# Mutating a helical minibinder against a Cytophagales methyltransferase-domain protein

The target was a methyltransferase type 12 domain-containing protein from Cytophagales: MKNLKTFTFTIVLCLLGATYAIAQYKSDDWKDRDKWQKVPQLLKAMNIRPGAKVADVGCHQGYMTMHLAKAVGKTGKVYGVDLNTYRLDALKEEAIEQGYNNIVTIKGEENDPLLPTGKLDAIIMIDTYHHILEKPLKYLKKLKKALKPGGRLVIVESIRTYRKQLSRDEQKEKHNLDIGFVRYDFKKVGLIPADFKYPLTRWKNKKEVWVWYLAGVKPKEGSR

The starting design was a 64-residue minibinder with two helices: VDEEIERLLEMFERLSGAMFAFWVNGYDKLSEEEQQEFYSRFQTVQEIIEALEMLREEREEARE

In silico complex, binder last:
Amino acid sequence: MKNLKTFTFTIVLCLLGATYAIAQYKSDDWKDRDKWQKVPQLLKAMNIRPGAKVADVGCHQGYMTMHLAKAVGKTGKVYGVDLNTYRLDALKEEAIEQGYNNIVTIKGEENDPLLPTGKLDAIIMIDTYHHILEKPLKYLKKLKKALKPGGRLVIVESIRTYRKQLSRDEQKEKHNLDIGFVRYDFKKVGLIPADFKYPLTRWKNKKEVWVWYLAGVKPKEGSR
Amino acid sequence: VDEEIERLLEMFERLSGAMFAFWVNGYDKLSEEEQQEFYSRFQTVQEIIEALEMLREEREEARE
């Protein structure tokens, strides 16, 4: 057997294996998340329709952003908001790879998502709201301002079942937040709680880690 | 058996819906102690619904 042909074949297999491992890693991470995140139910909670303009606040590298881009279609628009430009660059690369032209990234500020005023049909925040340290009500007012009348804000957070009795600050230290604190904040800023699931699912299928959502609606003018 | 699980889910989902409506419209008028009691009962109803959903899933997986 010729050593050159064997060497060439081995190199090709290694290169194919490396490419496969990279693609499988990205695909497996998000494929696994698809098994427990309940994205279809979240899209329903957002009342999304083709052509909608929506935001993913705290978008990270774009897991939910990609789902939103598909759901709103070519005539819709998705704003991906994050503080970290490295994450937003990764999101842009993923959007190109998946062929989405309806995504706009925004480098937000700690206290302002910098979303356009009165233009959005819906906003979602997944595992992000508990990070708003200083003035969560001020941040919520910015989100409400970005919504159209009748638009929805959907907050998605997790709580370990044995932490529900902890204070808000103790929960936030452990990267948790119970639904009651968000309901209170919605009422304080005039967002009307309209839909919920508690739990929606379990984080990575761990029974003790509830993932929930609460949807709040911006009142229409003149509503009672 | 499985029909009874569905019936119980429907009953607790209706109760959950009524409690949610009160949580939206009446909860803020309660004392702090009454609010804590309501929230505890609301959480219990959610735990019951979740347990019934899990039982339904287990029975569906066990079927031929």
């Amino acid at each position: 057997m010729k050593n050159l042909k064997t060497f060439t074949f081995t190199i090709v297999l290694c290169l194919l294996g490396a490419t496969y491992a990279i693609a499988q890693y990205k695909s497996d991470d998000w494929k696994d998340r698809d098994k427990w995140q309940k994205v279809p139910q979240l899209l329903k909670a957002m009342n999304i329709r083709p052509g909608a303009k929506v935001a993913d606040v705290g978008c990270h590298q774009g897991y939910m952003t990609m789902h939103l881009a598909k759901a709103v279609g070519k005539t819709g628009k998705v704003y991906g908001v994050d503080l970290n430009t490295y994450r937003l660059d990764a999101l842009k690369e993923e959007a190109i790879e998946q062929g989405y032209n309806n995504i706009v990234t925004i480098k937000g500020e700690e206290n302002d998502p910098l979303l356009p005023t009165g233009k959005l049909d819906a906003i979602i925040m997944i595992d992000t709201y508990h990070h708003i340290l200083e003035k969560p009500l001020k941040y919520l007012k910015k989100l409400k301002k970005a919504l159209k009348p009748g638009g929805r804000l959907v907050i998605v957070e997790s709580i370990r079942t044995y932490r529900k009795q902890l204070s808000r600050d103790e929960q936030k230290e452990k990267h948790n937040l119970d639904i009651g604190f968000v309901r209170y904040d919605f009422k304080k800023v005039g967002l009307i709680p309209a839909d919920f699931k508690y739990p929606l699912t379990r984080w990575k299928n761990k029974k003790e880690v509830w993932v929930w959502y609460l949807a709040g609606v911006k009142p229409k003018e003149g509503s009672r | 058996v499985d029909e009874e699980i569905e019936r119980l889910l429907e009953m607790f989902e209706r109760l959950s819906g009524a409690m949610f409506a009160f949580w939206v419209n009446g909860y803020d008028k309660l004392s702090e102690e009454e609010q804590q009691e309501f929230y505890s009962r609301f959480q219990t109803v959610q735990e019951i619904i979740e347990a019934l959903e899990m039982l339904r899933e287990e029975r569906e997986e066990a079927r031929e």

The site centred on the target's stretch from Pro193 to Arg202, mostly strand, with a loop at Tyr198 and Pro199. Nearby lay Trp210 on a strand and Lys164, Ile179, Arg183 and Lys187 on helices. The binder's first helix mainly faced Pro193 to Lys197, Arg183 and Lys187, while its second ran past Phe196, Tyr198 and Arg202.

All structures and outcomes here were predicted computationally, and none was tested experimentally.

## Trial 1: Phe42Tyr/Gln46Tyr

Both mutations lay on the binder's second helix. Phe42 rested against the target's Phe196, and Gln46 touched Phe196, Tyr198 and Trp210.

The model predicted a weaker interface, and the starting design was kept. The variant could not be placed reliably. An added hydroxyl and an extra ring may have crowded this aromatic patch, but their effects could not be separated.

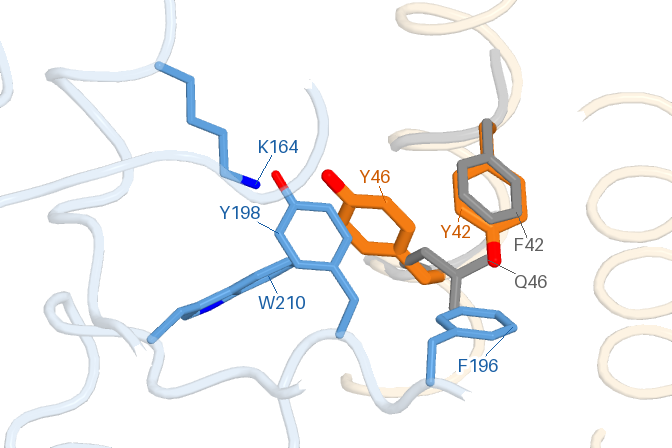
Phe42Tyr/Gln46Tyr, laid onto the earlier pose near Phe196, Tyr198 and Trp210, with old side chains gray, new ones orange and target residues blue. Only one of the repeated predictions is pictured each time, with dashes for its possible hydrogen bonds; the text goes by what most predictions agree on, which may be fewer bonds.

## Trial 2: Trp23Met/Glu50Tyr

Trp23, on the first helix, lay against the target's Ile179 and Arg183 and made a backbone hydrogen bond with the latter. Glu50, on the second, touched Pro199 and formed a salt bridge with Arg202.

Predicted affinity fell far below that of the starting design, and no dependable pose emerged. Methionine lacks the broad face of an indole, and tyrosine cannot keep the salt bridge; either change could have mattered.

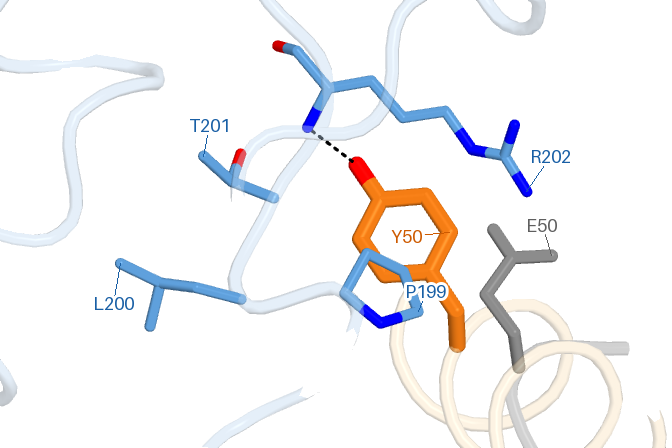
Glu50Tyr beside the target's Pro199, Leu200, Thr201 and Arg202.

## Trial 3: Asp28Leu/Glu47Gln

The binder's Asp28 formed salt bridges with the target's Arg183 and Lys187. Glu47 paired with Lys164 and touched Trp210.

This variant was predicted to bind far more loosely, and its position on the target was uncertain. Removing two negative charges opposite basic residues was a plausible cause.

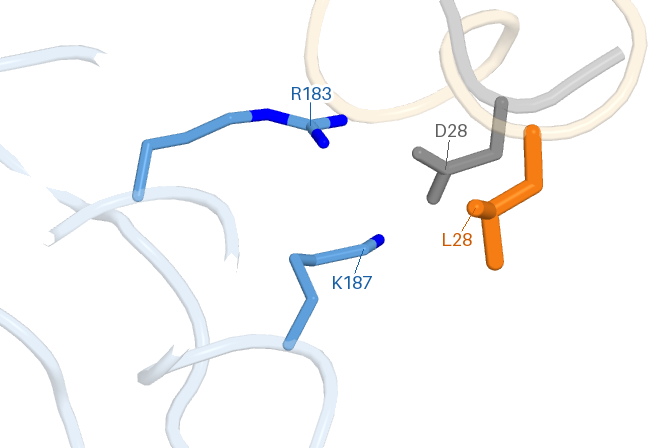
Asp28Leu, laid onto the earlier pose beside the target's Arg183 and Lys187.

## Trial 4: Trp23Tyr/Asp28Glu

Two conservative mutations altered the binder residues around the target's Arg183: Trp23, which also covered Ile179, and Asp28, which also paired with Lys187.

The complex was expected to form far less readily, and the model settled on no clear arrangement. Keeping a ring and a negative charge was not enough, suggesting that ring size, carboxylate reach or both mattered.

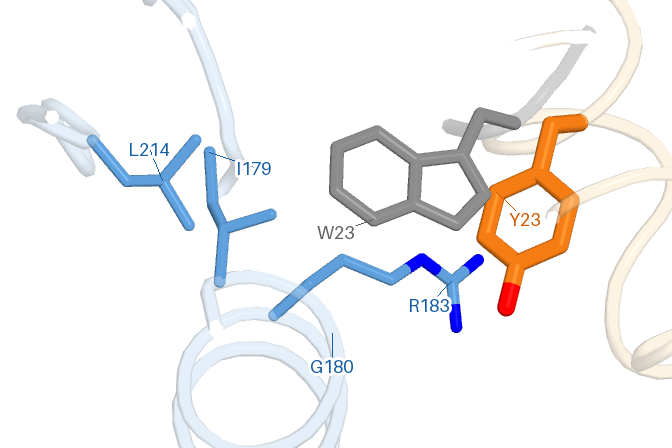
Trp23Tyr near the target's Ile179, Gly180, Arg183 and Leu214.

## Trial 5: Asp28Gln/Glu50Arg

Here an amide replaced the binder's carboxylate facing Arg183 and Lys187, and arginine replaced the one facing Arg202.

For predicted binding, the pair was highly detrimental and gave no trustworthy pose. Glutamine cannot form salt bridges, and Arg50 might have repelled the target's Arg202. The starting design remained the best so far.

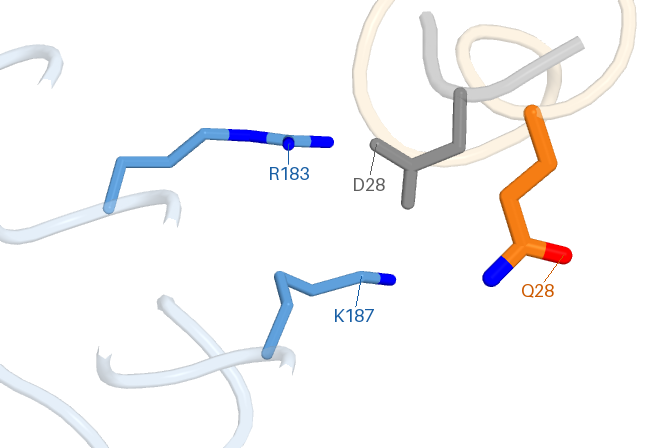
Asp28Gln, laid onto the earlier pose beside the target's Arg183 and Lys187.

## Trial 6: Glu50Phe/Arg63Lys

The binder's Glu50 still touched Pro199 and paired with Arg202. Arg63, near the binder's C terminus, had no lasting target contact.

With these mutations, predicted binding improved, and both were carried forward. Phe50 lay against the target's Pro199, Thr201 and Arg202, while Lys63 stayed uninvolved. A ring can cover proline and the aliphatic part of arginine, which may have outweighed the lost salt bridge, although neither mutation was tested alone. Tyrosine had appeared here only alongside Trp23Met, so the two rings could not be compared fairly.

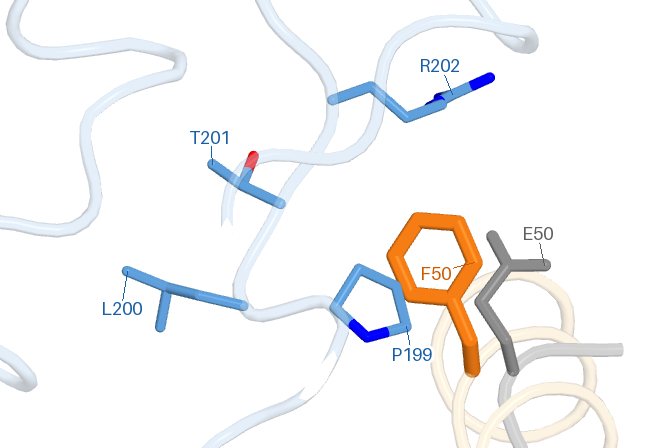
Glu50Phe beside the target's Pro199, Leu200, Thr201 and Arg202.

## Trial 7: Phe20Leu

Phe20, on the binder's first helix, lay along the target's strand from Pro193 to Phe196 and reached Leu214.

The model indicated a much weaker interface and could not dock the variant with any certainty. This single mutation showed that hydrophobicity alone did not suffice. Leucine was probably too small, and not flat enough, to cover the same surface.

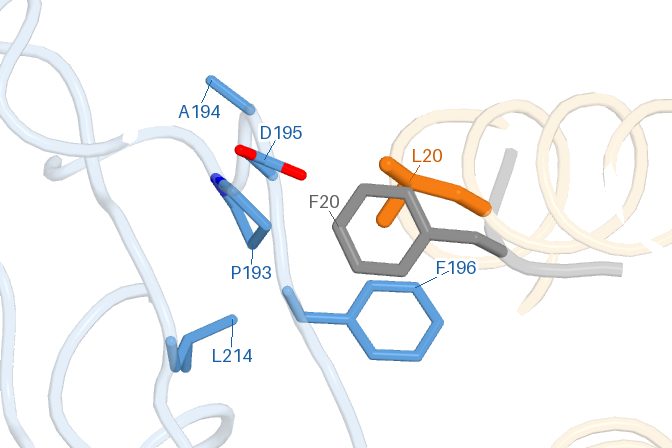
Phe20Leu with the target's Pro193, Ala194, Asp195, Phe196 and Leu214.

## Trial 8: Gln43Glu/Gln46Asn

The binder's Gln43 leaned on the target's Tyr198 and hydrogen-bonded to it. Gln46, one turn along, touched Phe196 and Tyr198.

Computed affinity rose above that of the best design so far, and both mutations were kept. Glu43 retained the Tyr198 interactions and added a salt bridge to Lys164, while the shorter Asn46 touched only Phe196. Elsewhere, Phe50 gained contact with Leu200, Trp23 lost contact with Gly180, and Tyr39 lost its hydrogen bond to Asp178. The new charge pair offered a reasonable explanation, but the shorter amide might equally have let the helix settle.

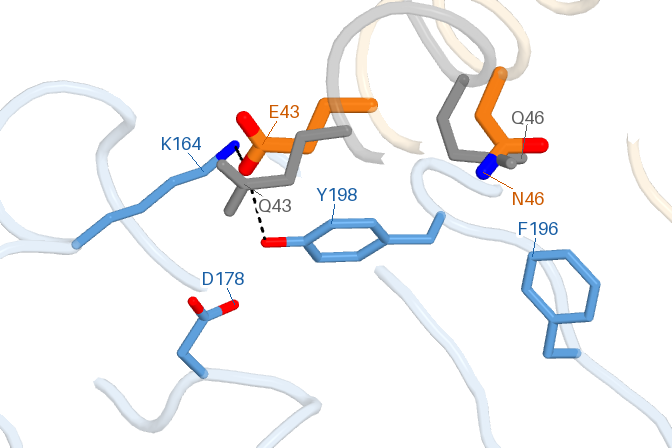
Gln43Glu/Gln46Asn with the target's Lys164, Asp178, Phe196 and Tyr198.

## Trial 9: Tyr27Lys/Glu43Met

The binder's Tyr27 only grazed the target's Arg183, whereas Glu43 engaged both Lys164 and Tyr198.

The variant was predicted to bind much more loosely, with no well-defined pose. Methionine removed the carboxylate facing Lys164, and lysine brought a positive charge near Arg183. Either could have been responsible.

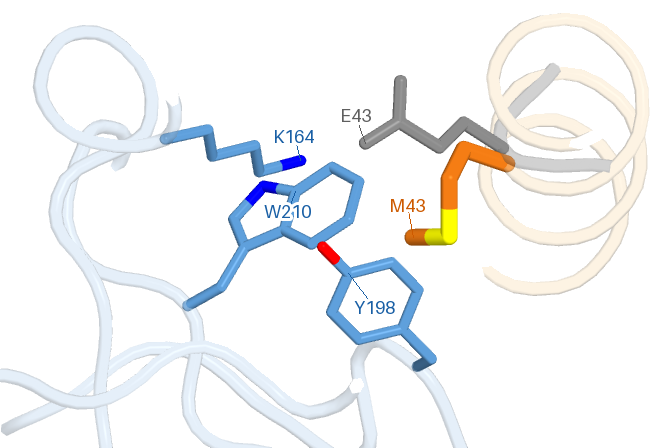
Glu43Met, laid onto the earlier pose near the target's Lys164, Tyr198 and Trp210.

## Trial 10: Tyr39Phe

Tyr39, on the binder's second helix, now rested against the target's Tyr198 and hydrogen-bonded to it. The mutation removed only its hydroxyl.

The complex was expected to form more readily, and this became the best design so far. Phe39 kept the Tyr198 contact without the hydrogen bond. Perhaps the hydroxyl had cost more to desolvate than its bond repaid; the contacts alone did not explain the gain.

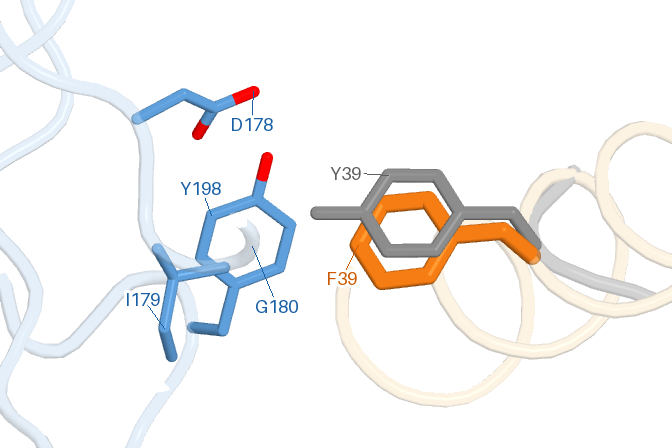
Tyr39Phe near the target's Asp178, Ile179, Gly180 and Tyr198.

## Trial 11: Glu13Asn

Glu13, on the binder's first helix, had paired with the target's Lys197 in the starting design but no longer made a steady contact.

The mutation was roughly neutral for predicted binding and was not kept. Asn13 made no lasting contact either, suggesting that this charge was dispensable by then.

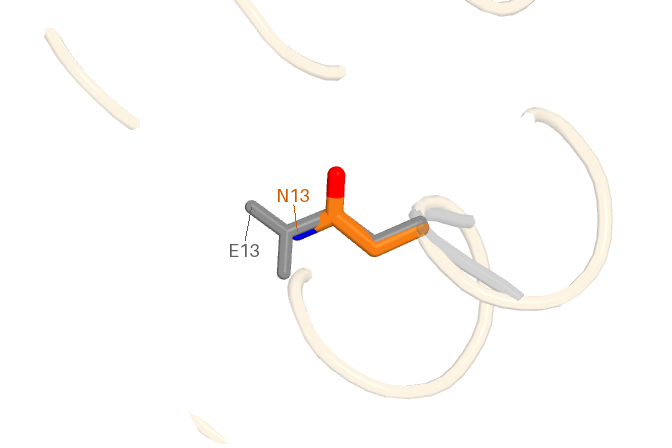
Glu13Asn, with no target residue close enough to draw.

## Trial 12: Phe50Leu/Glu53Asp

The binder's Phe50 covered the target's Pro199 through Arg202, and Glu53 formed a salt bridge with Lys197. Both mutations shortened the side chain while keeping its general character.

Modelled binding was greatly weakened. Leu50 reached only Pro199 and Arg202, and Asp53 lost the salt bridge. On the other helix, Phe20 lost contact with Leu214, and Tyr27 with Arg183. Shorter reach at either position may have shifted the whole binder.

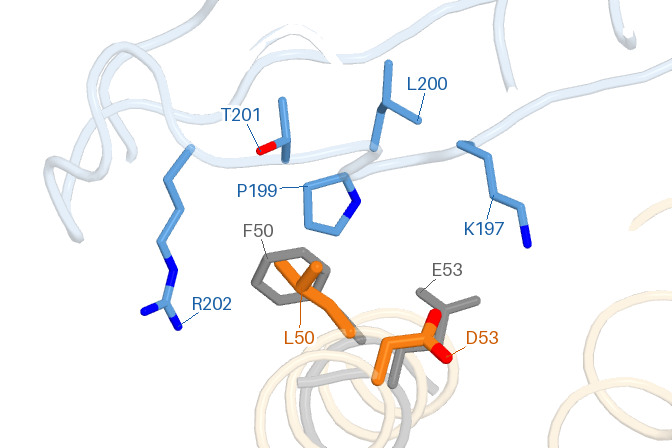
Phe50Leu/Glu53Asp with the target's Lys197 and Pro199 through Arg202.

## Trial 13: Trp23Gln/Glu43Phe

The binder's Trp23 still lay against Ile179 and Arg183, while Glu43 bridged Lys164 and Tyr198.

The model predicted a far weaker interface and found no convincing placement. The pair removed both a large ring and a salt bridge. Every replacement of Trp23 had fared badly, though always in company with another mutation.

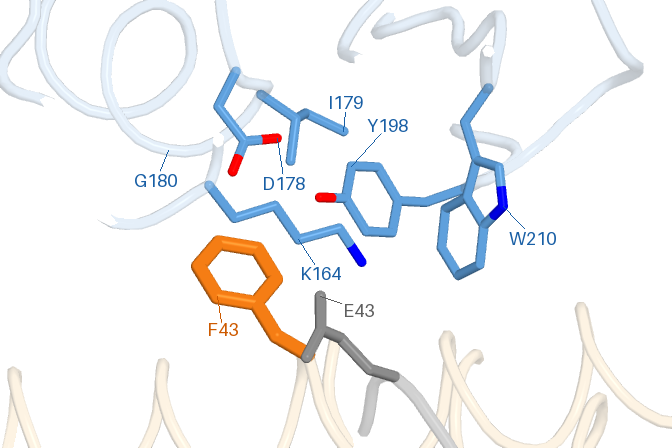
Glu43Phe near the target's Lys164, Asp178, Ile179, Tyr198 and Trp210.

## Trial 14: Gln36Arg

Gln36, early in the binder's second helix, had no persistent contact with the target.

Predicted affinity stood about level with that of the best design so far, which was retained. Arg36 found no partner either, so its charge was probably too distant to matter.

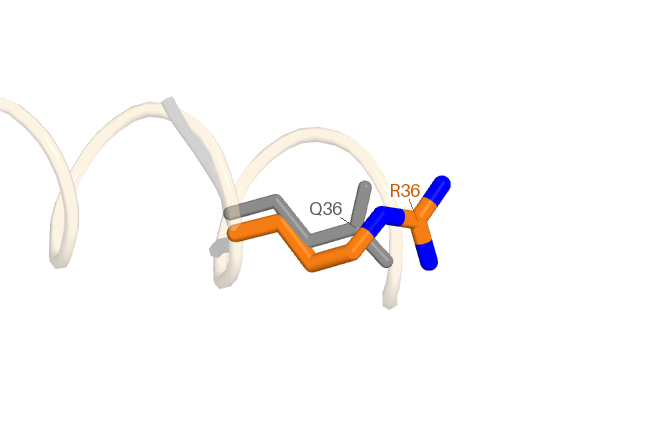
Gln36Arg, with no target residue within drawing range.

## Trial 15: Val1Met/Ala18Arg

Val1 lay at the binder's N terminus and Ala18 on its first helix. Neither engaged the target steadily.

The variant was predicted to bind much like the best design so far and was set aside. Both new side chains stayed out of the interface, presumably in solvent.

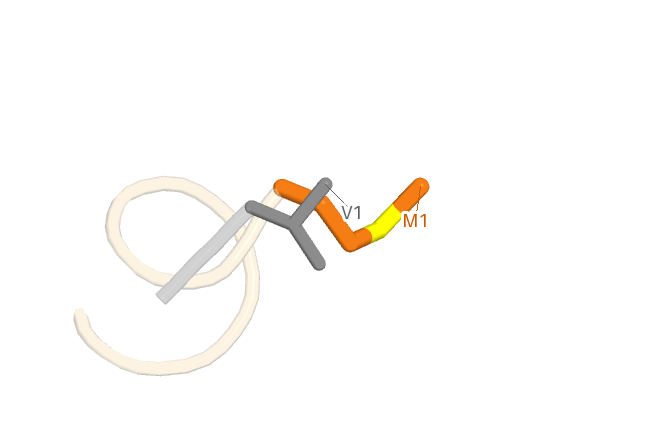
Val1Met, with no target residue near enough to show.

## Trial 16: Tyr27Lys/Phe50Trp

The binder's Tyr27 now rested against the target's Arg183, and Phe50 spanned Pro199 through Arg202.

The complex was expected to form much less readily, and its geometry was left unresolved. Tryptophan may have been too bulky, but Tyr27Lys had also featured in the large predicted loss of trial 9, so repulsion from Arg183 could have sufficed.

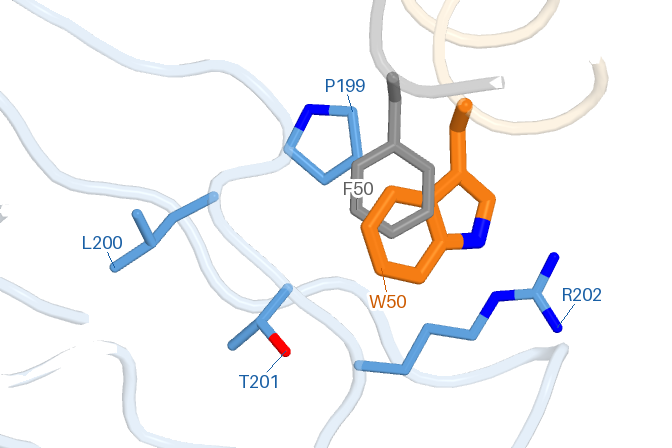
Phe50Trp beside the target's Pro199, Leu200, Thr201 and Arg202.

## Trial 17: Glu4Leu

Glu4, near the start of the binder's first helix, made no sustained target contact.

For computed binding, the mutation was essentially neutral, and it was not adopted. Leu4 also stayed clear of the target, apparently with nothing to bury its side chain against.

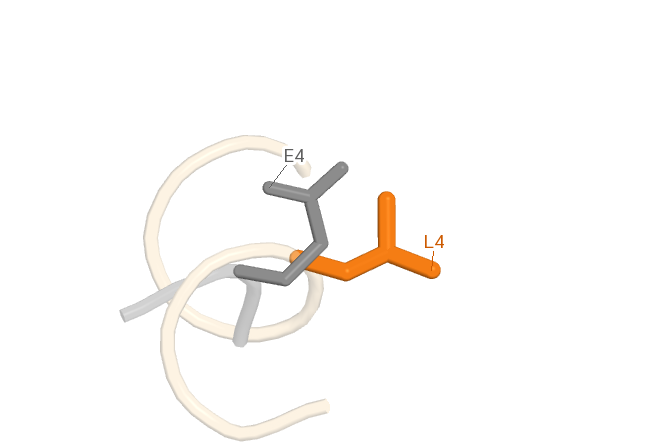
Glu4Leu, with no target residue close enough to draw.

## Trial 18: Phe42Leu

The binder's Phe42 lay against the target's Phe196, one ring meeting another.

With leucine introduced, predicted binding weakened, and the mutation was dropped. Leu42 still touched Phe196, and Phe39 gained contact with Ile179, so the contacts alone did not account for the loss. Leucine probably matched the target's ring less well than phenylalanine had.

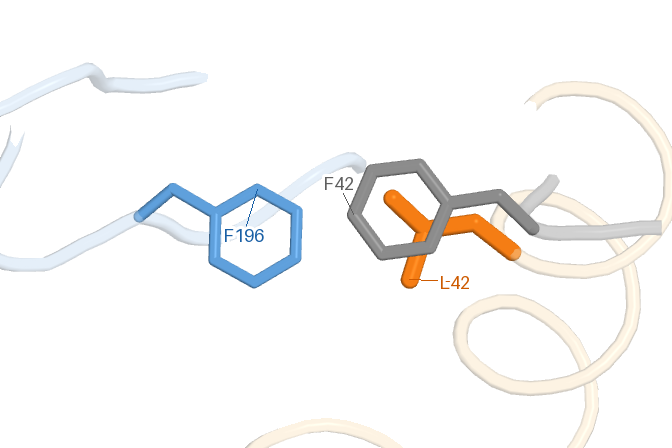
Phe42Leu beside the target's Phe196.

## The final design and what the target favors

The best design overall came from trial 10 and carried Tyr39Phe/Gln43Glu/Gln46Asn/Glu50Phe/Arg63Lys: VDEEIERLLEMFERLSGAMFAFWVNGYDKLSEEEQQEFFSRFETVNEIIFALEMLREEREEAKE

Its predicted binding was far better than that of the starting design, and its interface was modelled with confidence.

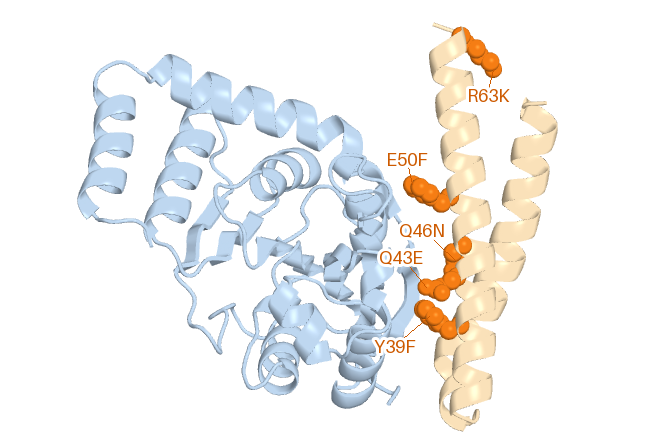
The final complex, with the target pale blue, the binder pale orange and side chains that differ from the start as orange spheres.

The predictions favored aromatic binder residues over the target's nonpolar surfaces. Single mutations supported Phe20 along Pro193 to Phe196, Phe42 against Phe196, and phenylalanine over tyrosine at position 39, against Tyr198. Paired mutations were consistent with keeping Trp23 over Ile179 and Arg183, Phe50 over Pro199 to Arg202, and the compact Asn46 beside Phe196.

Around these rings, the favored design met the target's basic residues with carboxylates: Asp28 for Arg183 and Lys187, Glu43 for Lys164, and Glu53 for Lys197. Glu57 also paired with the target's Lys38, though it was never varied. The target's Arg202 was the exception, doing without an acidic partner.

The predictions argued against replacing the interface phenylalanines with leucine and, less directly, against removing or shortening the paired carboxylates or placing positive charge near Arg183 or Arg202. Mutations at binder positions 1, 4, 13, 18 and 36, which lacked steady target contacts, made little predicted difference.